Single and combined edits to an antibody Fv against a peptidase M48 domain-containing protein

The target is a peptidase M48 domain-containing protein from Actinomycetes.

Target sequence: MFDYLKERWRHRRDRHRRKILRKHIAKVDAERKAARTPLERLDPLVRELIEMGHGSGYYNDRARKIGELLNDRGGLPLMQAVYYEVFNWHPVTARDLQWAWNRIGDWQA

Starting heavy (HC) and light (LC) chains, each numbered sequentially: VH: DVQLQESGPGLVKPSQSLSLTCTVTGYSVTSNFLWNWIRQFPGNKLEWMGYIDSLGGTVYNPSLKSRISITRDTSKNQFFLQLNSVTTEDTATYYCAIGNKDKSYWGQGTLVTVSA VL: DIVLTQSPTIMSVSPGEKVTLTCSASSSVSTNYLYWYQQKPGSSPKVWIYSTSNLASGVPARFSGSGSGTSYSLTISSMEAEDAASYFCLQTNSLPFTFGGGTKLELK

The predicted pose of the binder on its target:
């Protein structure tokens, strides 16, 4: 699961995202929603991040623990792949993770 | 030491596109901030337009979704606003702003007037 | 959209008076995502209070913030001339992010 997401994210990040960002905005929203992995197919940890919801706070202990587990397993590339999967579902939740994961491995401060 | 500066034309004709550049010093546009465009109408009402995040993901106000594009150039440490099909109702002072939980830095703002 | 309503729209106060500005939300906002901004004429807005009750760097101790759910306030314990400005609340709890209409605080 994580290896597949990491590989898919790298490929899509380098080409697809640049293409979308250069086009009209309406396609960005539709492609984000179309890029969602169905919840029943997501790794349980990734689903937990998505279902955690916004408003739980940037320093949620569980969100940070999941970030540490992801860093131990696959480093920054895996954390970024999971971050973007959360973004496809809930951009505001991904914002919270971005800050909850500060200073975990190579995650930006 | 952190500065943001908006630049672009101050006058745009209706039905054309408004294009603005935010030049940033003191932080990289890849830093863990949200990189926002915000406008202030005559009468002082503020409207959040959208942001680009540190990974290049964009989120837009639904009121603008078909007209707005936010992009960045990491090599120049700049991010950009494009607003298509403008009307006189888009006349406002446009700000770029970066922020996270506790920090917020705004440019000085640039007035864009939409007039025939 | 969460609508933030600020009242009063304009408030004139004498030096030394206690000031309370309110921000009412049309639906619940987490305290982590409620902000106050100060704006003086000719300047851009500055974050004043973040996460409901935390003062931004350089903000005088006479300011405080409180609230939860749909009701939030900014308080100045003793009005000073430099506090005359417009104050806006902002929520980043839900998209789209929205500002209140603002309260203009004037020195009498």

All structures and binding outcomes here are computed predictions, with no affinity measurements behind them.

The first variant carries HC V59A, in CDR-H2, where the valine rests against target Phe87 and Pro91. According to the structural model, the edit sharply decreases binding. No reliable complex emerges, probably because alanine is too short to cover this hydrophobic patch. Val59 stays.

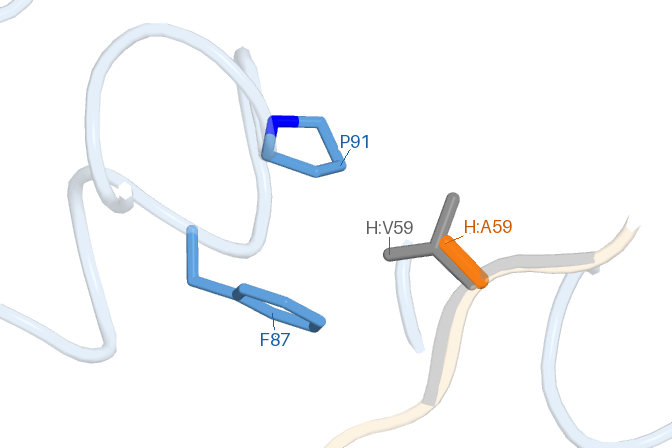
HC V59A overlaid on the earlier pose near target Phe87 and Pro91, with the old side chain gray, the new one orange and target residues blue. Only one of the repeated predictions is pictured each time, with dashes for its possible hydrogen bonds; the discussion ignores those that don't recur across predictions.

HC K101P replaces a CDR-H3 lysine that lies against target Tyr58 and Tyr59. In this variant, the predicted interaction is strengthened. Proline contacts target Tyr58 and Trp99, while HC Ser54 gains a backbone hydrogen bond to target Gln98 and LC Asn32 meets target Gly57. The compact ring may suit the aromatic surface and stiffen the loop. This becomes the best design so far.

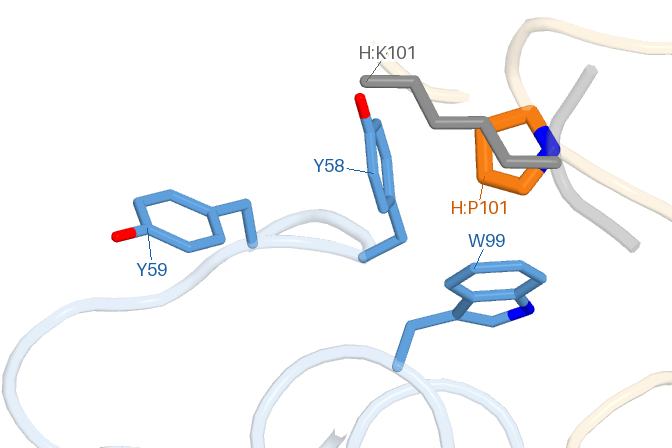
HC K101P with target Tyr58, Tyr59 and Trp99.

LC N32S shortens the CDR-L1 asparagine that now touches target Gly57. With it in place, the binder is expected to bind about as well. Serine only grazes target Gly57 and Tyr58, and LC Tyr33 loses contact with target Gly55, suggesting that these contacts contribute little. The edit is not kept.

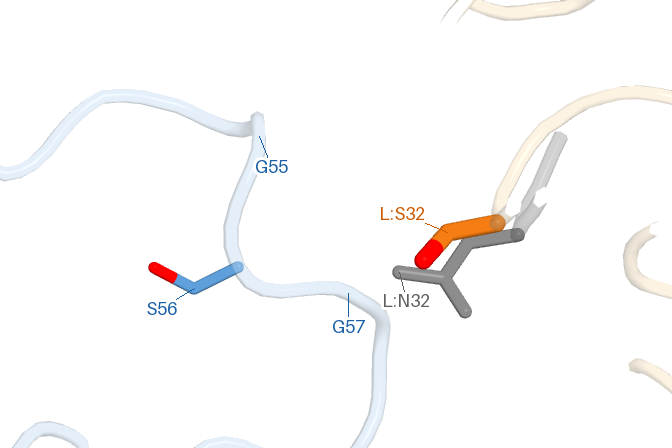
LC N32S with target Gly55, Ser56 and Gly57.

LC F97I alters a CDR-L3 phenylalanine in marginal contact with target Val92 and Arg95. In this binder, it greatly reduces predicted binding, and the binding mode becomes uncertain. Such light contacts do not explain the loss; the ring may instead support the surrounding loops. Phe97 is retained.

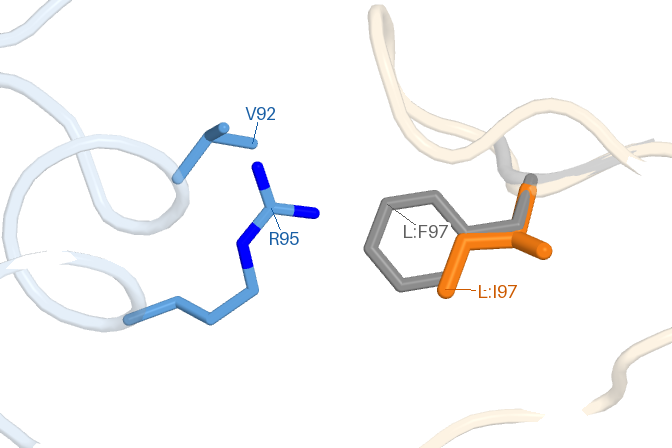
LC F97I overlaid on the earlier pose near target Val92 and Arg95.

HC Y51H + G99F changes a CDR-H2 tyrosine that brushes target Pro91 and Arg95 and a CDR-H3 glycine just within reach of target Trp99. When introduced together, the edits severely impair modelled binding and are dropped. The complex is poorly defined. Phenylalanine may crowd a space shaped around glycine, or histidine may give less support than tyrosine.

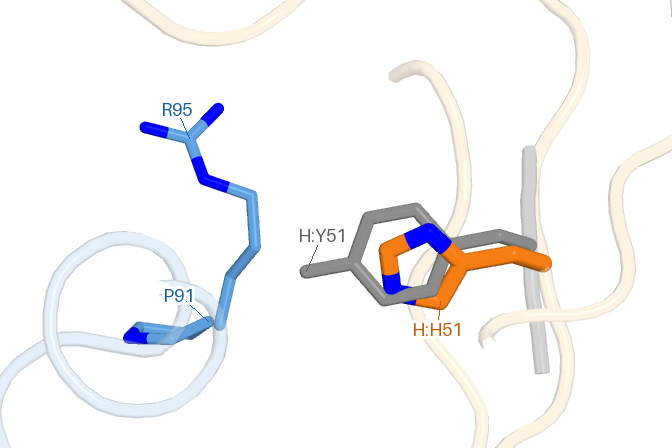
HC Y51H overlaid on the earlier pose near target Pro91 and Arg95.

Next comes HC D53Y + HC Y60H + LC N32G. In CDR-H2, Asp53 hydrogen-bonds to target Tyr83 and Tyr60 has no persistent target contact; LC Asn32 touches target Gly57. Our model estimates that the combination greatly diminishes binding, with no dependable placement on the target. Replacing a small hydrogen-bond acceptor with a bulky ring is a plausible cause, though the edits cannot be separated. None is kept.

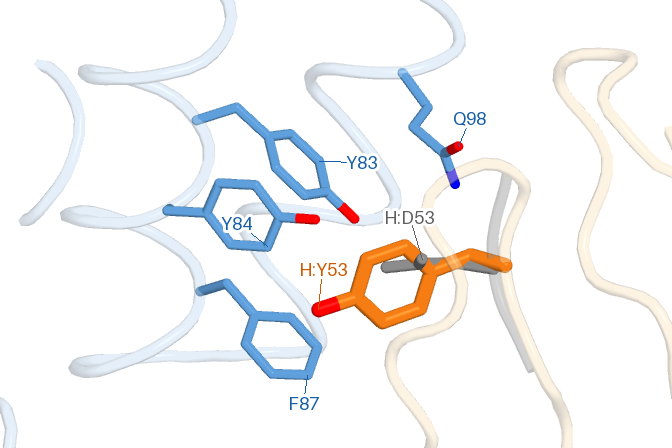
HC D53Y overlaid on the earlier pose near target Tyr83, Tyr84, Phe87 and Gln98.

HC Y60Q + HC N100W + LC Y33V changes the same tyrosine, a CDR-H3 asparagine against target Trp99, and a CDR-L1 tyrosine. That last residue contacts target Gly55, Gly57, Arg95 and Asp96, hydrogen-bonding to Asp96 and the Gly57 backbone. According to the structural model, binding decreases drastically, so the set is discarded. No clear arrangement is found. Valine lacks tyrosine's reach and hydroxyl, and the added tryptophan could also crowd the site.

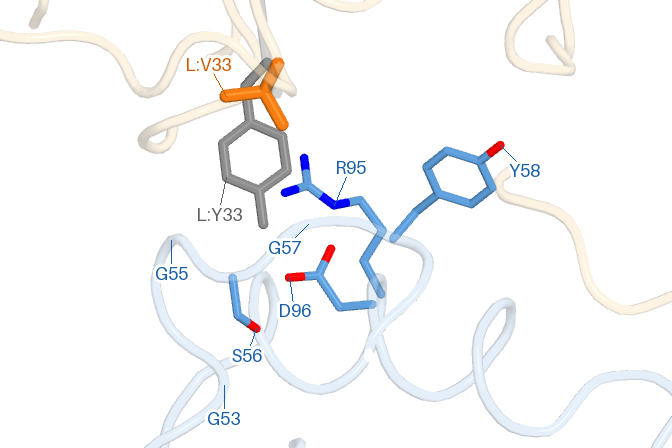
LC Y33V overlaid on the earlier pose near target Gly55, Gly57, Arg95 and Asp96.

HC Y51F + LC Y33D removes the hydroxyl from the tyrosine near target Pro91 and Arg95 and replaces the tyrosine bonded to target Gly57 and Asp96. In this variant, the predicted interaction is much weakened, and no convincing complex forms. Aspartate would give up the ring's packing and bring negative charge near target Asp96, although the HC edit may contribute. Both tyrosines stay.

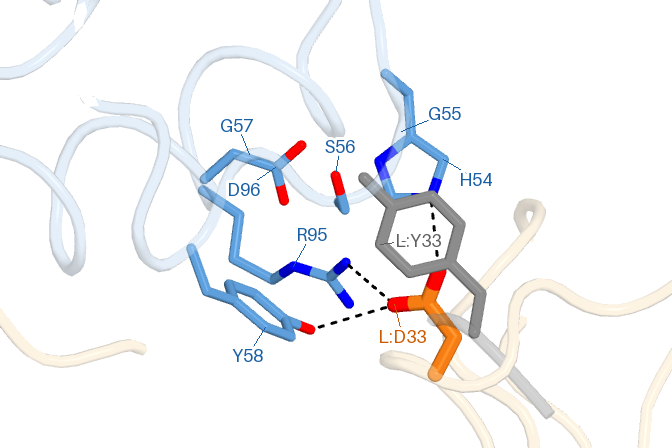
LC Y33D with target His54, Gly57, Arg95 and Asp96.

HC L55I + P101Y involves the proline against target Tyr58 and Trp99 and a CDR-H2 leucine that contacts target Tyr83, Tyr84 and Trp107, with a backbone hydrogen bond to Tyr84. With these edits in place, the binder is expected to bind far worse. Its position is unresolved. Branching close to the backbone may disturb CDR-H2, while tyrosine removes proline's constraint on CDR-H3. Neither edit is kept.

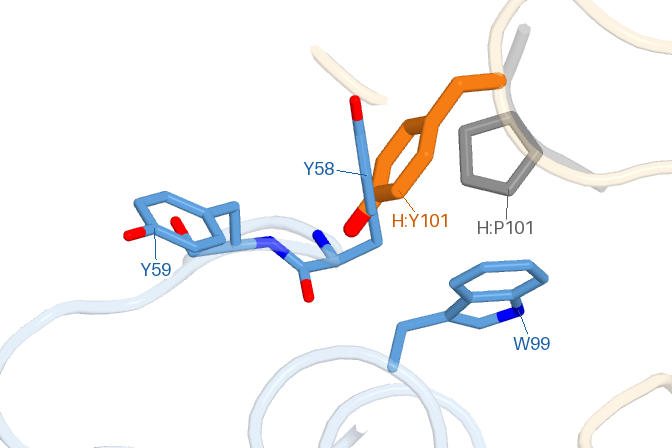
HC P101Y overlaid on the earlier pose near target Tyr58, Tyr59 and Trp99.

LC Y33V + F97M replaces the tyrosine bonded to target Gly57 and Asp96 and the phenylalanine bordering target Val92 and Arg95. In this binder, the pair strongly reduces predicted binding and is set aside. The model settles on no binding mode. Both positions have featured in earlier losses, so the removal of either ring could be responsible.

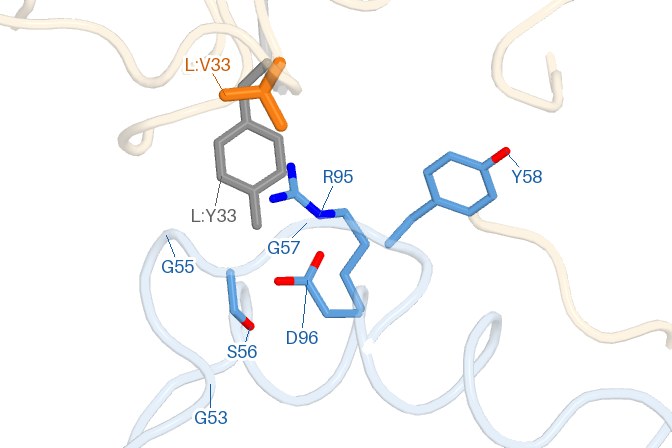
LC Y33V overlaid on the earlier pose near target Gly57, Tyr58, Arg95 and Asp96.

HC V59I + HC P101F + LC L95F enlarges the valine on target Phe87 and Pro91, the proline on target Tyr58 and Trp99, and a CDR-L3 leucine on target Val92. When introduced, these edits badly impair modelled binding and leave no trustworthy complex. The existing side chains may already fill the available room, but no single edit can be blamed. All are dropped.

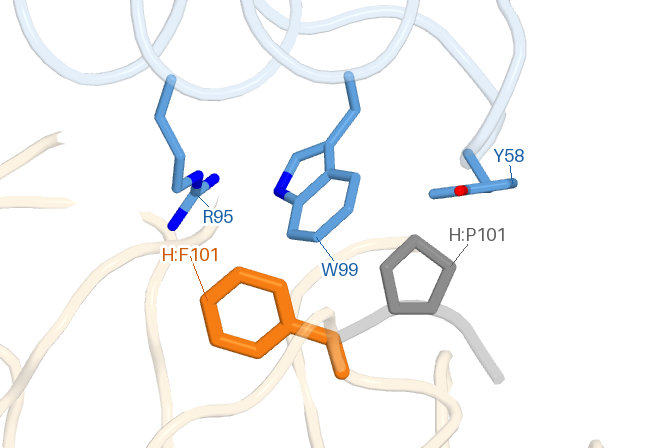
HC P101F with target Tyr58, Arg95 and Trp99.

HC G57L + LC T92I changes a CDR-H2 glycine that skims target Phe87 and a CDR-L3 threonine that hydrogen-bonds to target Arg95 through both backbone and side chain. Our model estimates that the pair boosts binding. Leucine reaches target Tyr83, Tyr84 and Phe87, while isoleucine keeps the backbone bond and lies along Arg95. HC Leu55 gains target Gln80, although the HC Ser54 bond to target Gln98 and the LC Asn32 contact with target Gly57 are lost. Added nonpolar packing probably outweighs these losses, with each edit's share unknown. This becomes the best design so far.

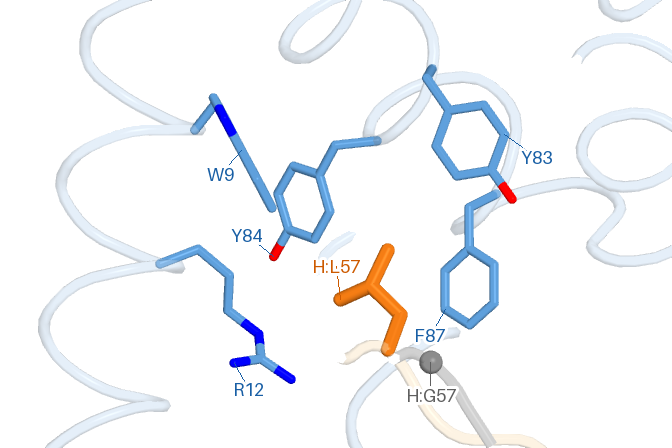
HC G57L with target Tyr83, Tyr84 and Phe87.

HC D53N neutralizes the aspartate that both rests against and hydrogen-bonds to target Tyr83. According to the structural model, it decreases binding. Asparagine keeps the bond but not the packing; HC Leu57 also loses target Tyr83, and LC Tyr33 loses target Tyr58. A carboxylate may hold the tyrosine hydroxyl more firmly than an amide does. Asp53 stays.

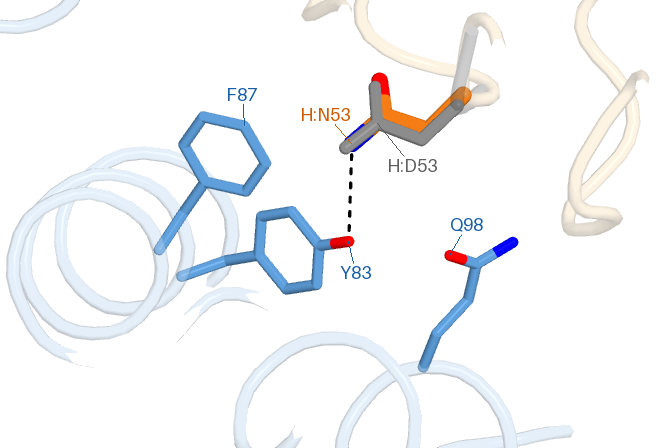
HC D53N with target Tyr83, Phe87 and Gln98.

HC W35Y + HC G99S + LC N32S alters a CDR-H1 tryptophan and a CDR-H3 glycine, neither now in regular contact with the target, and the asparagine skirting target Gly55, Ser56 and Gly57. In this variant, the predicted interaction is strengthened. HC Tyr35 still has no stable target contact, HC Ser99 grazes target Trp99, and LC Ser32 grazes target Tyr58. These contacts hardly explain the gain. As LC N32S was neutral in an earlier background, the HC edits may help by shaping the loops. All three enter the best design so far.

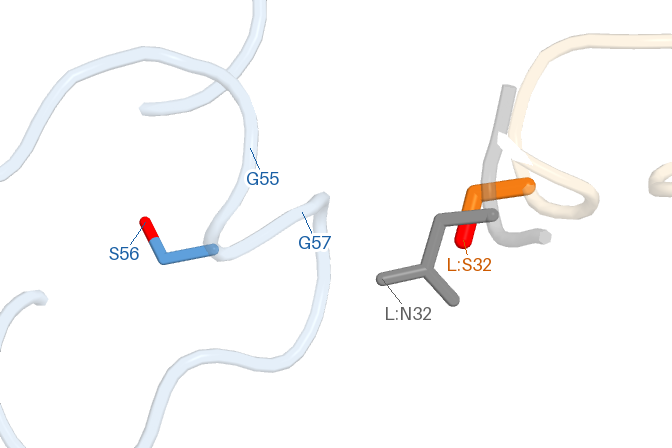
LC N32S with target Gly55, Ser56 and Gly57.

LC Y35W enlarges a CDR-L1 tyrosine at the fringe of target Tyr58. With it in place, the binder is expected to bind about the same. Tryptophan makes no lasting target contact, so the original touch seems dispensable. The edit is not carried forward.

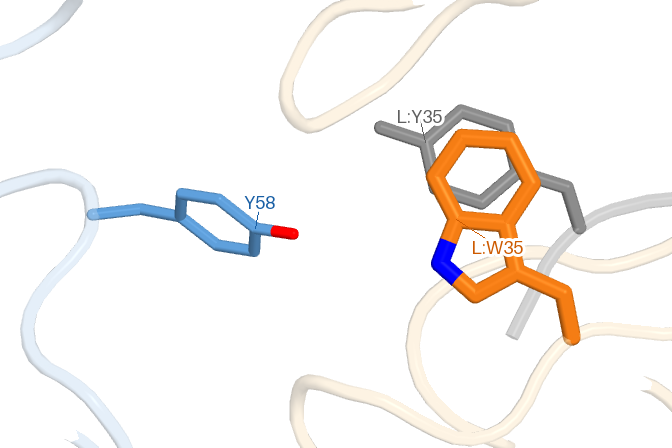
LC Y35W with target Tyr58.

HC S99G + LC Y35E reverts the serine near target Trp99 and makes the position near target Tyr58 acidic. In this binder, the pair reduces predicted binding and is not kept. Glycine loses touch with Trp99, and glutamate remains only lightly against Tyr58. In CDR-H1, HC Asn32 loses its hydrogen bonds to target Asn102 and the Gln98 backbone. Serine may help position that neighboring loop, but the new charge could equally be at fault.

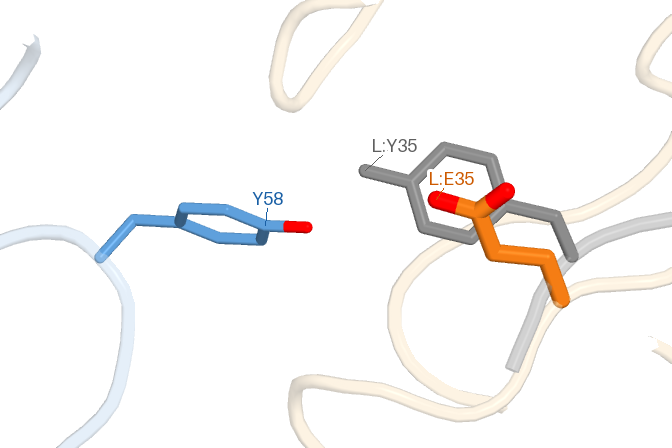
LC Y35E with target Tyr58.

LC S32R + F97W enlarges two residues with only glancing contacts, the serine with target Tyr58 and the phenylalanine with target Val92 and Arg95. When introduced, the edits impair modelled binding. Arginine reaches target Tyr59 and tryptophan presses against Val92 and Arg95, but HC Asn32 loses target Ala109. The added bulk may shift the binder, so more local contact need not mean a better overall fit. Both edits are dropped.

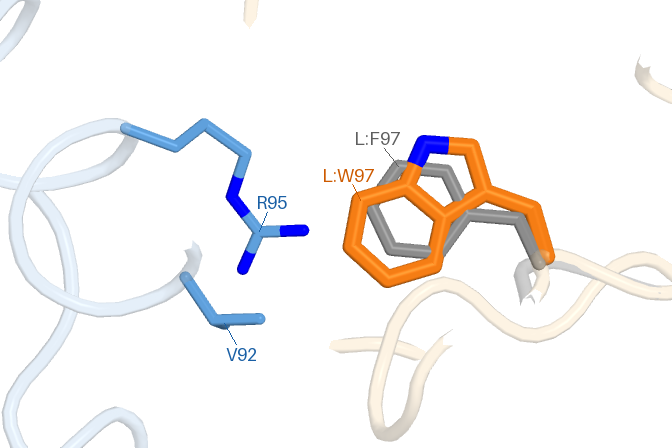
LC F97W near target Val92 and Arg95, with the earlier binder overlaid on the new pose.

HC S54N + HC S99I + LC Y33V changes a CDR-H2 serine bordering target Gln98 and Gln108, the serine near target Trp99, and the CDR-L1 tyrosine. That tyrosine now contacts target His54, Tyr58, Arg95 and Asp96, hydrogen-bonding to Asp96 and the His54 backbone. Our model estimates that binding is greatly diminished, with no well-defined complex, and the set is discarded. Loss of the tyrosine is again a likely contributor, though isoleucine may also crowd CDR-H3.

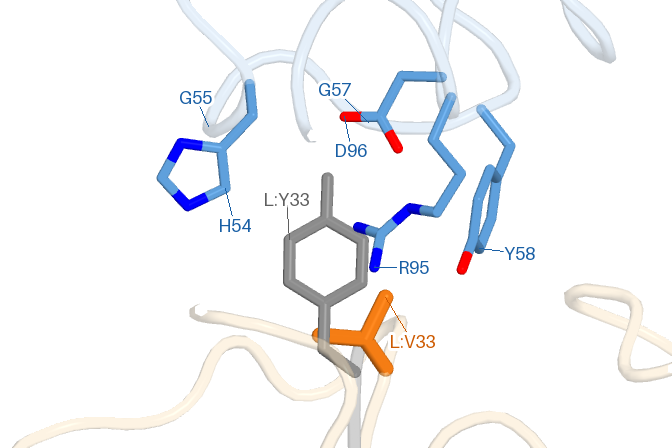
LC Y33V overlaid on the earlier pose near target His54, Tyr58, Arg95 and Asp96.

The best design overall carries HC W35Y + G57L + G99S + K101P and LC N32S + T92I. It is predicted to bind far better than the starting design, through a confidently modelled interface.

Final sequence: VH: DVQLQESGPGLVKPSQSLSLTCTVTGYSVTSNFLYNWIRQFPGNKLEWMGYIDSLGLTVYNPSLKSRISITRDTSKNQFFLQLNSVTTEDTATYYCAISNPDKSYWGQGTLVTVSA VL: DIVLTQSPTIMSVSPGEKVTLTCSASSSVSTSYLYWYQQKPGSSPKVWIYSTSNLASGVPARFSGSGSGTSYSLTISSMEAEDAASYFCLQINSLPFTFGGGTKLELK

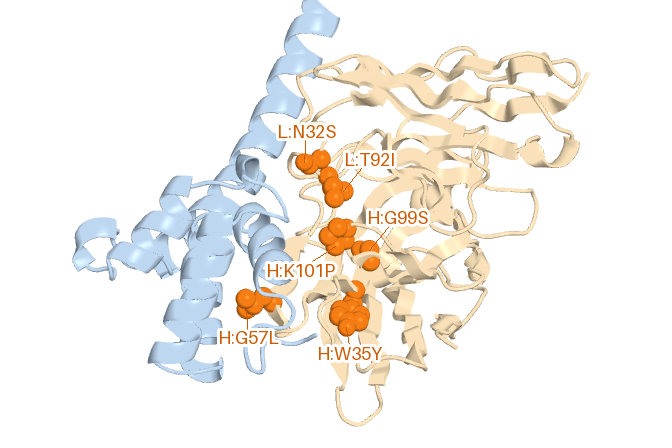
The final complex, with the target pale blue, the binder pale orange and side chains that differ from the start as orange spheres.

The predictions favor aliphatic side chains over the target's aromatic patch at Tyr83, Tyr84 and Phe87, supplied by HC Leu55, Leu57 and Val59, with HC Asp53 hydrogen-bonding to Tyr83. Around target Tyr58 and Trp99, they favor a compact CDR-H3 with Ser99, Asn100 and Pro101. HC Asn32 provides polar anchoring to target Gln98, Trp99, Asn102 and Gln108. Target Arg95 is flanked by HC Leu34, LC Ile92 and LC Tyr33, whose ring and hydroxyl suit the site between target His54 and Asp96. LC Asn93 bonds to His54 through the backbone, and LC Leu95 covers target Pro91 and Val92.

The predictions disfavor shrinking HC Val59 to alanine, neutralizing HC Asp53 and replacing LC Phe97, despite its slight contact with the target. Every variant that replaces LC Tyr33 or puts a bulky side chain at HC 99, 100 or 101 is also predicted to bind far worse, although these edits always come with others. Serine at LC 32 and tryptophan at LC 35, both at the rim, appear to be tolerated.